# Mutating a nanobody against a helix-turn-helix protein

One helical lysine stood out in the target site, held by two acidic side chains of the starting nanobody while two aromatic residues also touched it. The target was the helix-turn-helix type 11 domain-containing protein from Chitinophagaceae.

Target sequence: MPELGNVFSTIKLYVQDAPSKGFVSFEAIATKAGVSRATLRIHLESLKKMKLITYSATGQCFLTVTKLGMETKQLAVAG

Starting nanobody: QVQLQESGGGLVQAGGSLRLSCAASGSKLSLYLWDWDRQAPGKQRELVATIFKDGETRYADSVKGRFTISRDNAKNTVYLQMNSLKPEDTAVYYCNAFELTSRGYFVLYWGQGTQVTVSS

Predicted structure:
Amino acid sequence: MPELGNVFSTIKLYVQDAPSKGFVSFEAIATKAGVSRATLRIHLESLKKMKLITYSATGQCFLTVTKLGMETKQLAVAG
Amino acid sequence: QVQLQESGGGLVQAGGSLRLSCAASGSKLSLYLWDWDRQAPGKQRELVATIFKDGETRYADSVKGRFTISRDNAKNTVYLQMNSLKPEDTAVYYCNAFELTSRGYFVLYWGQGTQVTVSS
């Protein structure tokens, strides 16, 4: 599983279970996904560009998964 | 269906260079982004570099300034130029691609990997 795919799945589970009402801990997400905070930042940018999530890059750590993100499946295809 | 094939790995002395290639074959695609991951023995898989459809790039801190990701749209191929290689760069390198389907889904593809070994 590509690391981006693992991070995205982790985020979806996190927002389903989180009592945070949209506020998130990037440290907690990074820990659950097994990546550094720096790596998580790169993946968050990728997911945002793909329109799968929205998030605040400043201060408030606010994240949502879009309708497209909730409907997107991940398929593992070994080449 | 998309198939990804990595190539260009091998054994190289520390300080040397390698160029990895990742060729996509199969159906014509709206590939949205490509990245390279690597996995060293006993370590977790980690991101190395990302290139987006618009040409924007990102790099892990451990490779920044030494590695360059690029793409050739005509050949459906992505490259990773690795300079100033260190023994710590020894790993299997995987190419990954993300397709945006016409149905609005993203699909993830990855190859079998190519071994890079950097001797001291």

That lysine was K49, with both chains numbered sequentially rather than by an antibody scheme. All mutations were in the binder. Every structure and change in binding described here was predicted, and none was measured.

## 1. R58->D

R58->D scored below the starting design. In CDR2, the arginine had rested against target I42, whereas the mutant could not be placed reliably. Aspartate was probably too short for that contact and ill suited to the target's nearby E45.

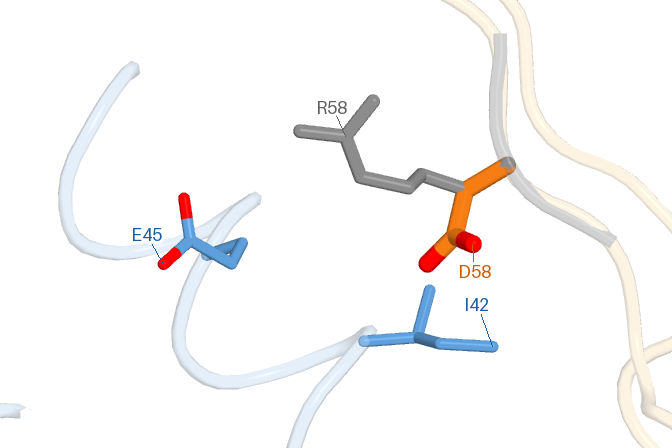
R58->D overlaid on the earlier pose, with the old side chain gray, the new one orange, and target I42 and E45 blue. Here and below, any dashes link polar atoms that lie close in one sampled model; the description keeps to bonds found in a majority of the models.

## 2. F106->L

F106->L was predicted to stabilize the complex and was carried forward. The CDR3 phenylalanine had touched target M50 and L52. Leucine met target F8, M50 and Q74, and its backbone hydrogen-bonded with those of K73 and L75, suggesting that a smaller hydrophobic group let CDR3 pair with the target strand. Elsewhere, binder R58 gained a salt bridge to target E45, while framework L47 and Q112 lost hydrogen bonds.

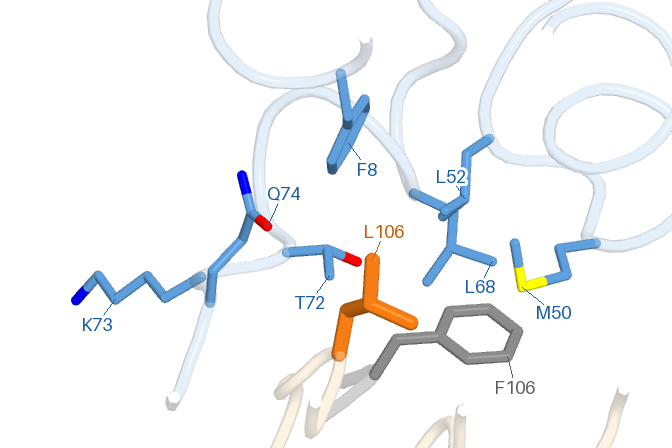
F106->L among target F8, M50, L52, K73 and Q74.

## 3. F52->H + R58->W + Y105->R

F52->H + R58->W + Y105->R scored far below the best design so far. Binder F52 had covered target S46 and K49, R58 had paired with target E45, and Y105 had lain on target K73 and L75. No dependable structure emerged, and the effects could not be separated.

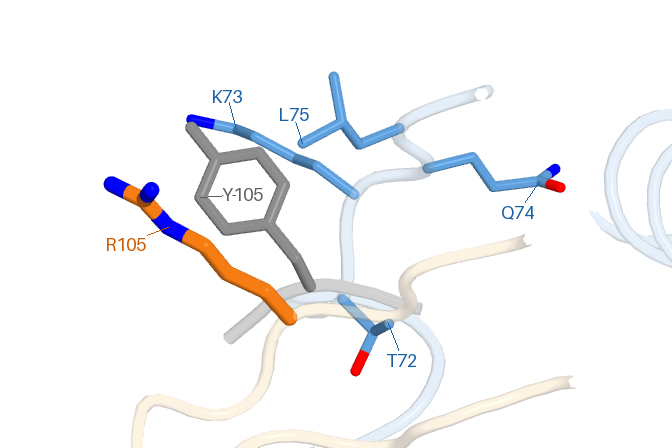
Y105->R on the earlier pose, beside target K73 and L75.

## 4. E56->H + L106->N + Y109->D

A large destabilization was predicted for E56->H + L106->N + Y109->D. The mutations removed an acid paired with target K49 and put polar groups where hydrophobic ones had met target F8, M50 and V77. Any of these could have contributed, and the new contacts were uncertain.

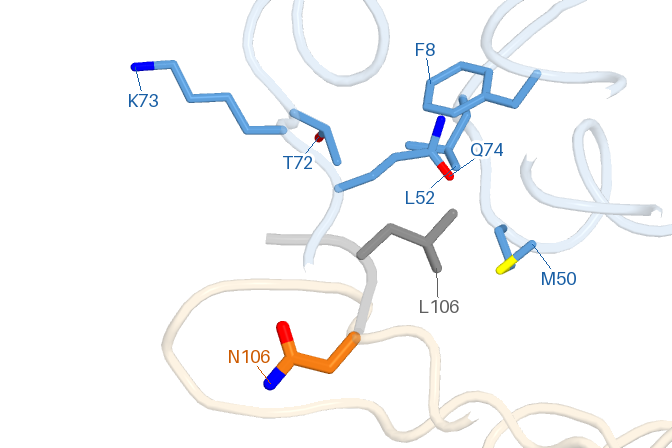
L106->N on the earlier pose, near target F8, M50 and Q74.

## 5. F98->G

With F98->G, the design scored far below the best so far. The CDR3 ring had sat against target P2 and L4. Although the mutant had no trustworthy model, glycine presumably left that hydrophobic patch uncovered and may have loosened the loop.

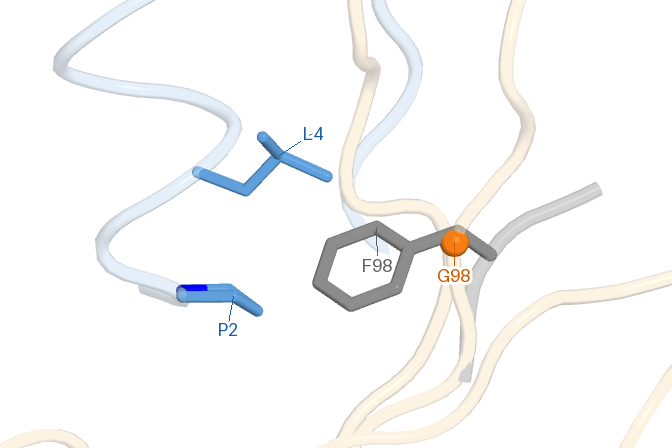
F98->G on the earlier pose, facing target P2 and L4.

## 6. Y105->D

Y105->D scored about level with the best design so far and was not kept. Tyrosine had touched target K73 and L75, while aspartate reached only L75. Binder G104 switched its hydrogen bond from target K73 to T72, Q112 regained one, and L100 and W110 lost contacts, so gains and losses may have balanced.

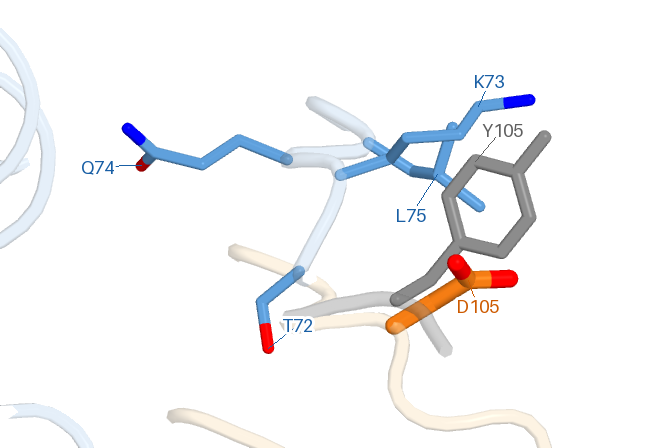
Y105->D alongside target T72, K73, Q74 and L75.

## 7. D54->Y + L100->W + L108->W

D54->Y + L100->W + L108->W was predicted to destabilize the complex severely. Binder D54 had formed a salt bridge with target K49, and the leucines had fitted against target M50, L52, M1 and P2. The mutant's placement was unresolved, with lost charge and crowding both plausible causes.

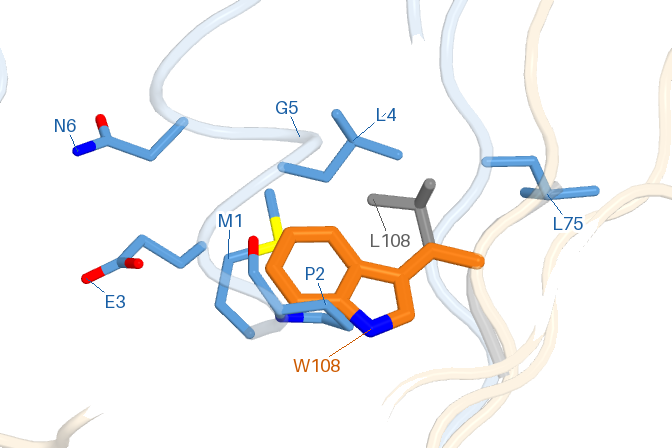
L108->W on the earlier pose, by target M1, P2, G5 and L75.

## 8. E56->Q

E56->Q scored far below the best design so far. The CDR2 glutamate had paired with target K49 while lying close to the like-charged target E45. Glutamine, similar in size but neutral, gave no reliable model, suggesting that the attraction had outweighed the repulsion.

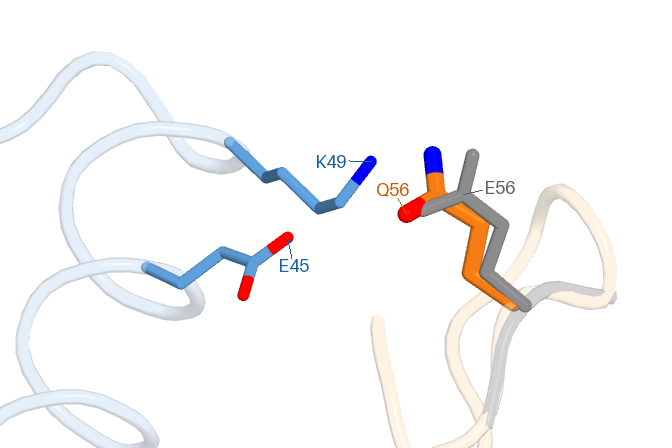
E56->Q on the earlier pose, with target E45 and K49.

## 9. Y32->N

Y32->N scored above the best design so far and was retained alongside F106->L. In CDR1, tyrosine had touched target K49 and M50 and hydrogen-bonded to the K49 backbone. Asparagine kept only the M50 contact, and binder L106 and V107 also lost some packing. These contacts did not explain the gain.

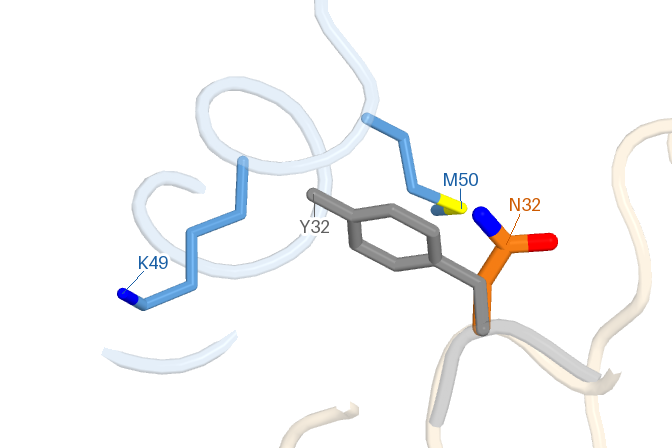
Y32->N next to target K49 and M50.

## 10. F52->Y + F98->Y + V107->I

Together, F52->Y + F98->Y + V107->I were predicted to stabilize the complex, and all were carried forward. Binder Y52 stayed against target S46 and K49, no longer touched E45, and added a hydrogen bond to S46. Y98 preserved the packing on target P2 and L4, while I107, like valine, only grazed target L75 and V77. Binder E56 was also no longer close to target E45. The new bond and reduced repulsion may have helped, but no mutation was tested alone.

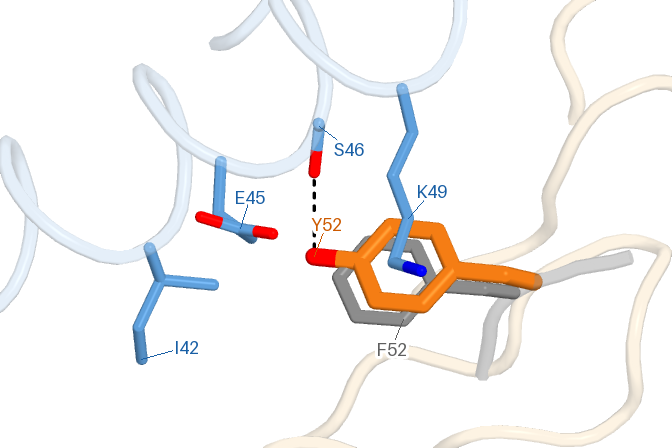
F52->Y with target I42, E45, S46 and K49.

## 11. T50->R + E56->T + Y98->E

The mutant T50->R + E56->T + Y98->E scored far below the best design so far. A long arginine replaced a threonine that had skimmed target I42 and S46, an acid paired with target K49 disappeared, and a charge replaced the ring on target P2 and L4. No clear binding arrangement remained to distinguish these effects.

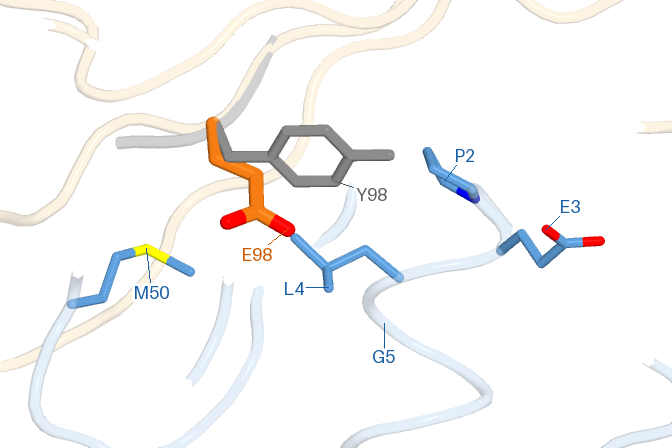
Y98->E on the earlier pose, near target P2, E3 and L4.

## 12. L106->T

L106->T was predicted to destabilize the complex greatly. Leucine had leaned on target M50 while its backbone paired with K73 and L75. The mutant's contacts were uncertain, but the shorter, more polar threonine probably filled this hydrophobic spot poorly.

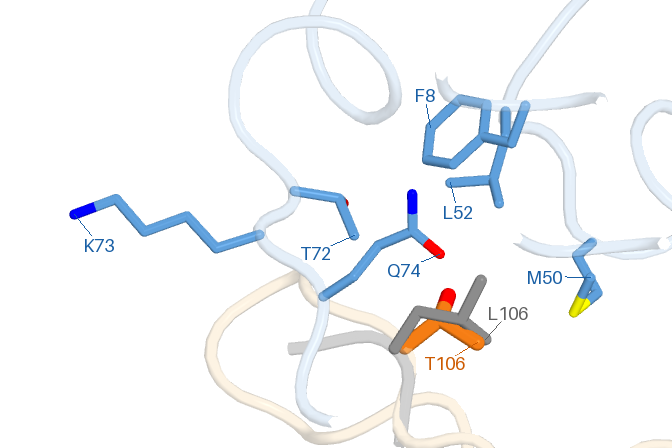
L106->T on the earlier pose, among target F8, M50 and K73.

## 13. L33->F + Y52->H + Y98->W

L33->F + Y52->H + Y98->W scored far below the best design so far. Binder L33 had touched target L4, S46 and M50, and Y98 had shared L4, so enlarging both may have crowded it. Histidine may also have missed the tyrosine's bond to target S46. No reliable structure could settle this.

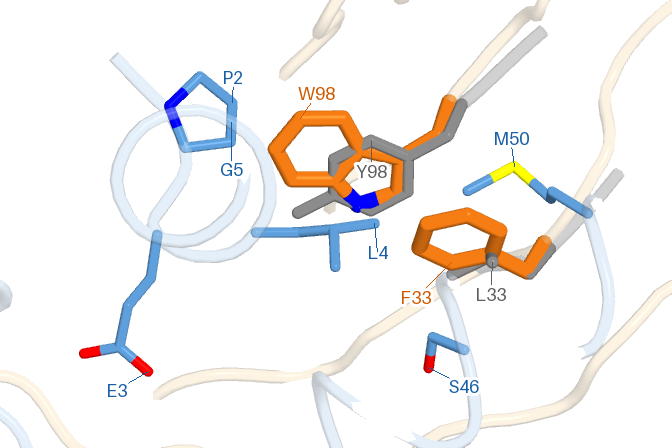
Y98->W and L33->F on the earlier pose, around target P2, L4, S46 and M50.

## 14. N32->H

Strong destabilization was predicted for N32->H. Asparagine had rested on target M50, and the mutant could not be positioned with confidence. Since tyrosine had also scored below asparagine, a ring may have been less suitable here, though the contacts did not show why.

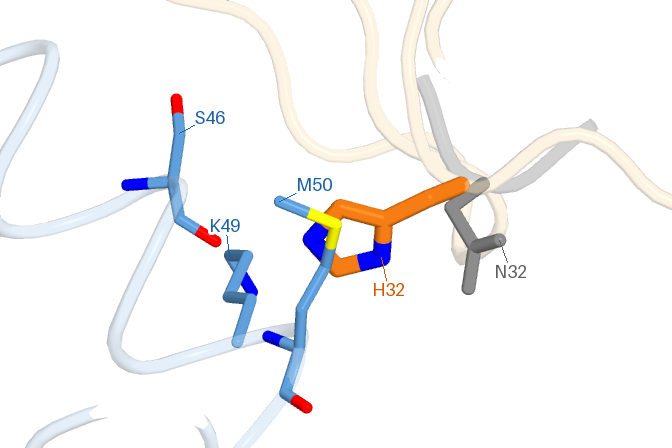
N32->H on the earlier pose, by target S46, K49 and M50.

## 15. E56->D

E56->D left predicted stability essentially unchanged, and glutamate stayed. Aspartate kept the salt bridge to target K49 and also packed against it. Set beside the glutamine mutant, this suggested that charge mattered more than length.

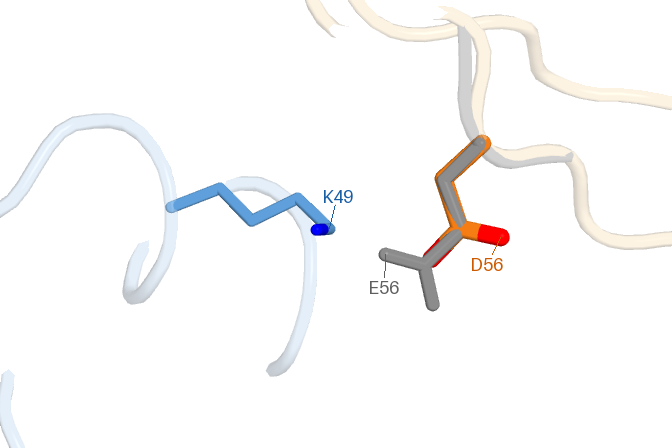
E56->D beside target K49.

## 16. I107->Y

I107->Y scored far below the best design so far. Isoleucine had only brushed target L75 and V77. Tyrosine reached target A76, but framework W110 lost its packing on target A76 and V77. The added ring apparently cost a neighbour more valuable contacts than it made.

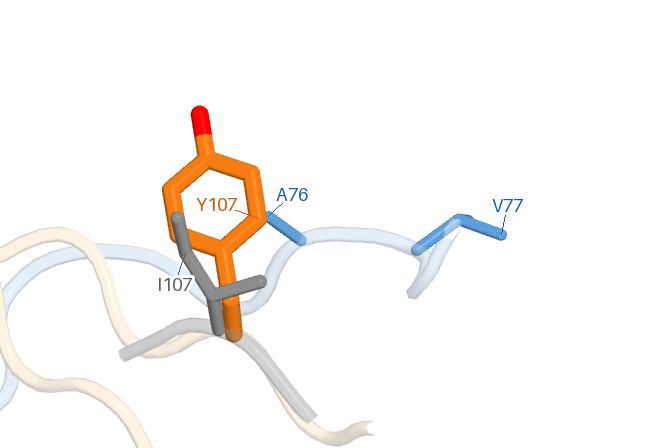
I107->Y near target A76 and V77, with the old binder overlaid on the new pose.

## 17. E56->L + Y98->W + Y109->W

For E56->L + Y98->W + Y109->W, the prediction was a much less stable complex. Leucine could not replace the salt bridge to target K49, and larger rings stood where tyrosines had met target P2, L4 and V77. The structure was uncertain, but the earlier glutamine mutant suggested that losing the charge could have sufficed.

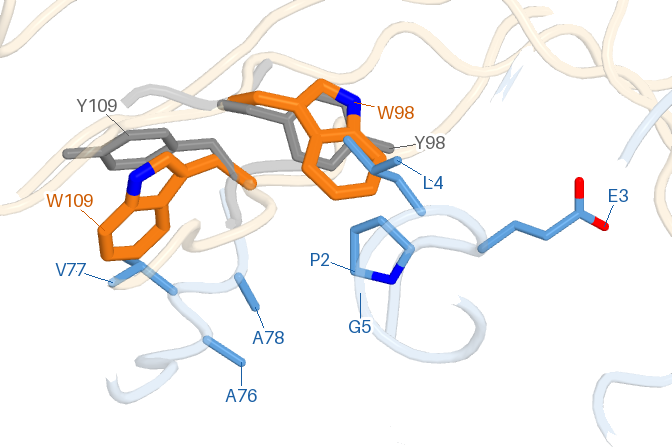
Y98->W and Y109->W on the earlier pose, with target P2, L4 and V77.

## 18. Y109->A

Y109->A was predicted to destabilize the complex sharply. This CDR3 tyrosine had covered V77 on the target strand. The mutant yielded no dependable model, and alanine's methyl group was probably too small to take the ring's place.

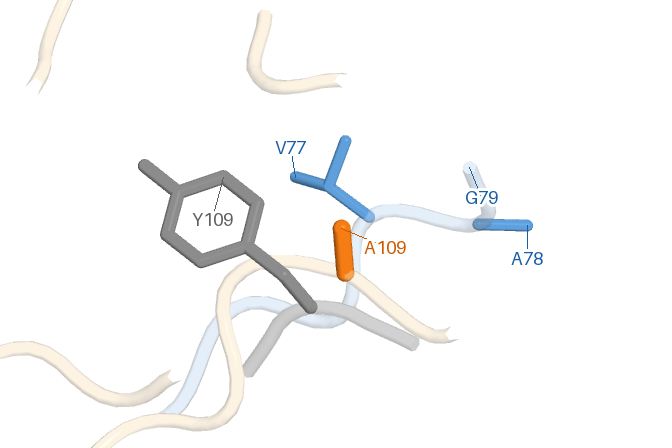
Y109->A on the earlier pose, by target V77, A78 and G79.

## 19. R58->D

Repeated on the best design so far, R58->D scored far below it. Arginine now both touched target I42 and paired with E45. The mutant again had no clear placement, and reversing the charge likely turned attraction into repulsion.

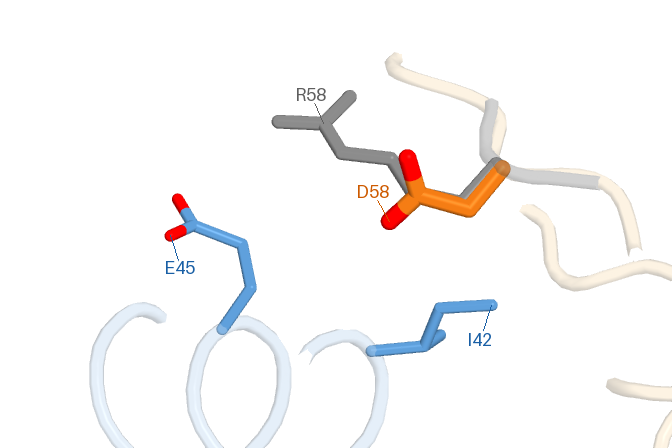
R58->D on the earlier pose, facing target I42 and E45.

## The final design and what the target favored

The best design overall was mutant 10, carrying Y32->N + F52->Y + F98->Y + F106->L + V107->I. It scored far above the start, and its interface was predicted with confidence.

Final sequence: QVQLQESGGGLVQAGGSLRLSCAASGSKLSLNLWDWDRQAPGKQRELVATIYKDGETRYADSVKGRFTISRDNAKNTVYLQMNSLKPEDTAVYYCNAYELTSRGYLILYWGQGTQVTVSS

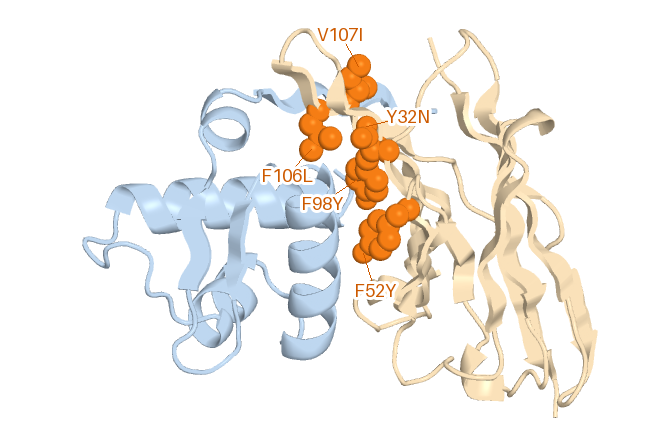
The final complex, with the target pale blue, the binder pale orange and side chains that differ from the start as orange spheres.

Along the target helix, the predictions favored complementary charges in CDR2: acids at binder positions 54 and 56 for target K49, and arginine at 58 for target I42 and E45. Either acid served at 56, while 54 was never changed alone. Nearby, they favored asparagine at binder position 32 and, as part of a combined change, a hydrogen-bonding tyrosine at 52.

Along the target strand, the favored designs paired backbones through binder G104, L106, L108 and W110. Hydrophobic packing accompanied that pairing, with leucine at 106 against target M50, phenylalanine or tyrosine at 98 over target P2 and L4, and tyrosine at 109 on target V77. Binder position 105 tolerated aspartate. The predictions argued against neutralizing binder position 56, reversing the charge at 58, stripping the rings from 98 or 109, making 106 polar, and placing histidine at 32 or tyrosine at 107.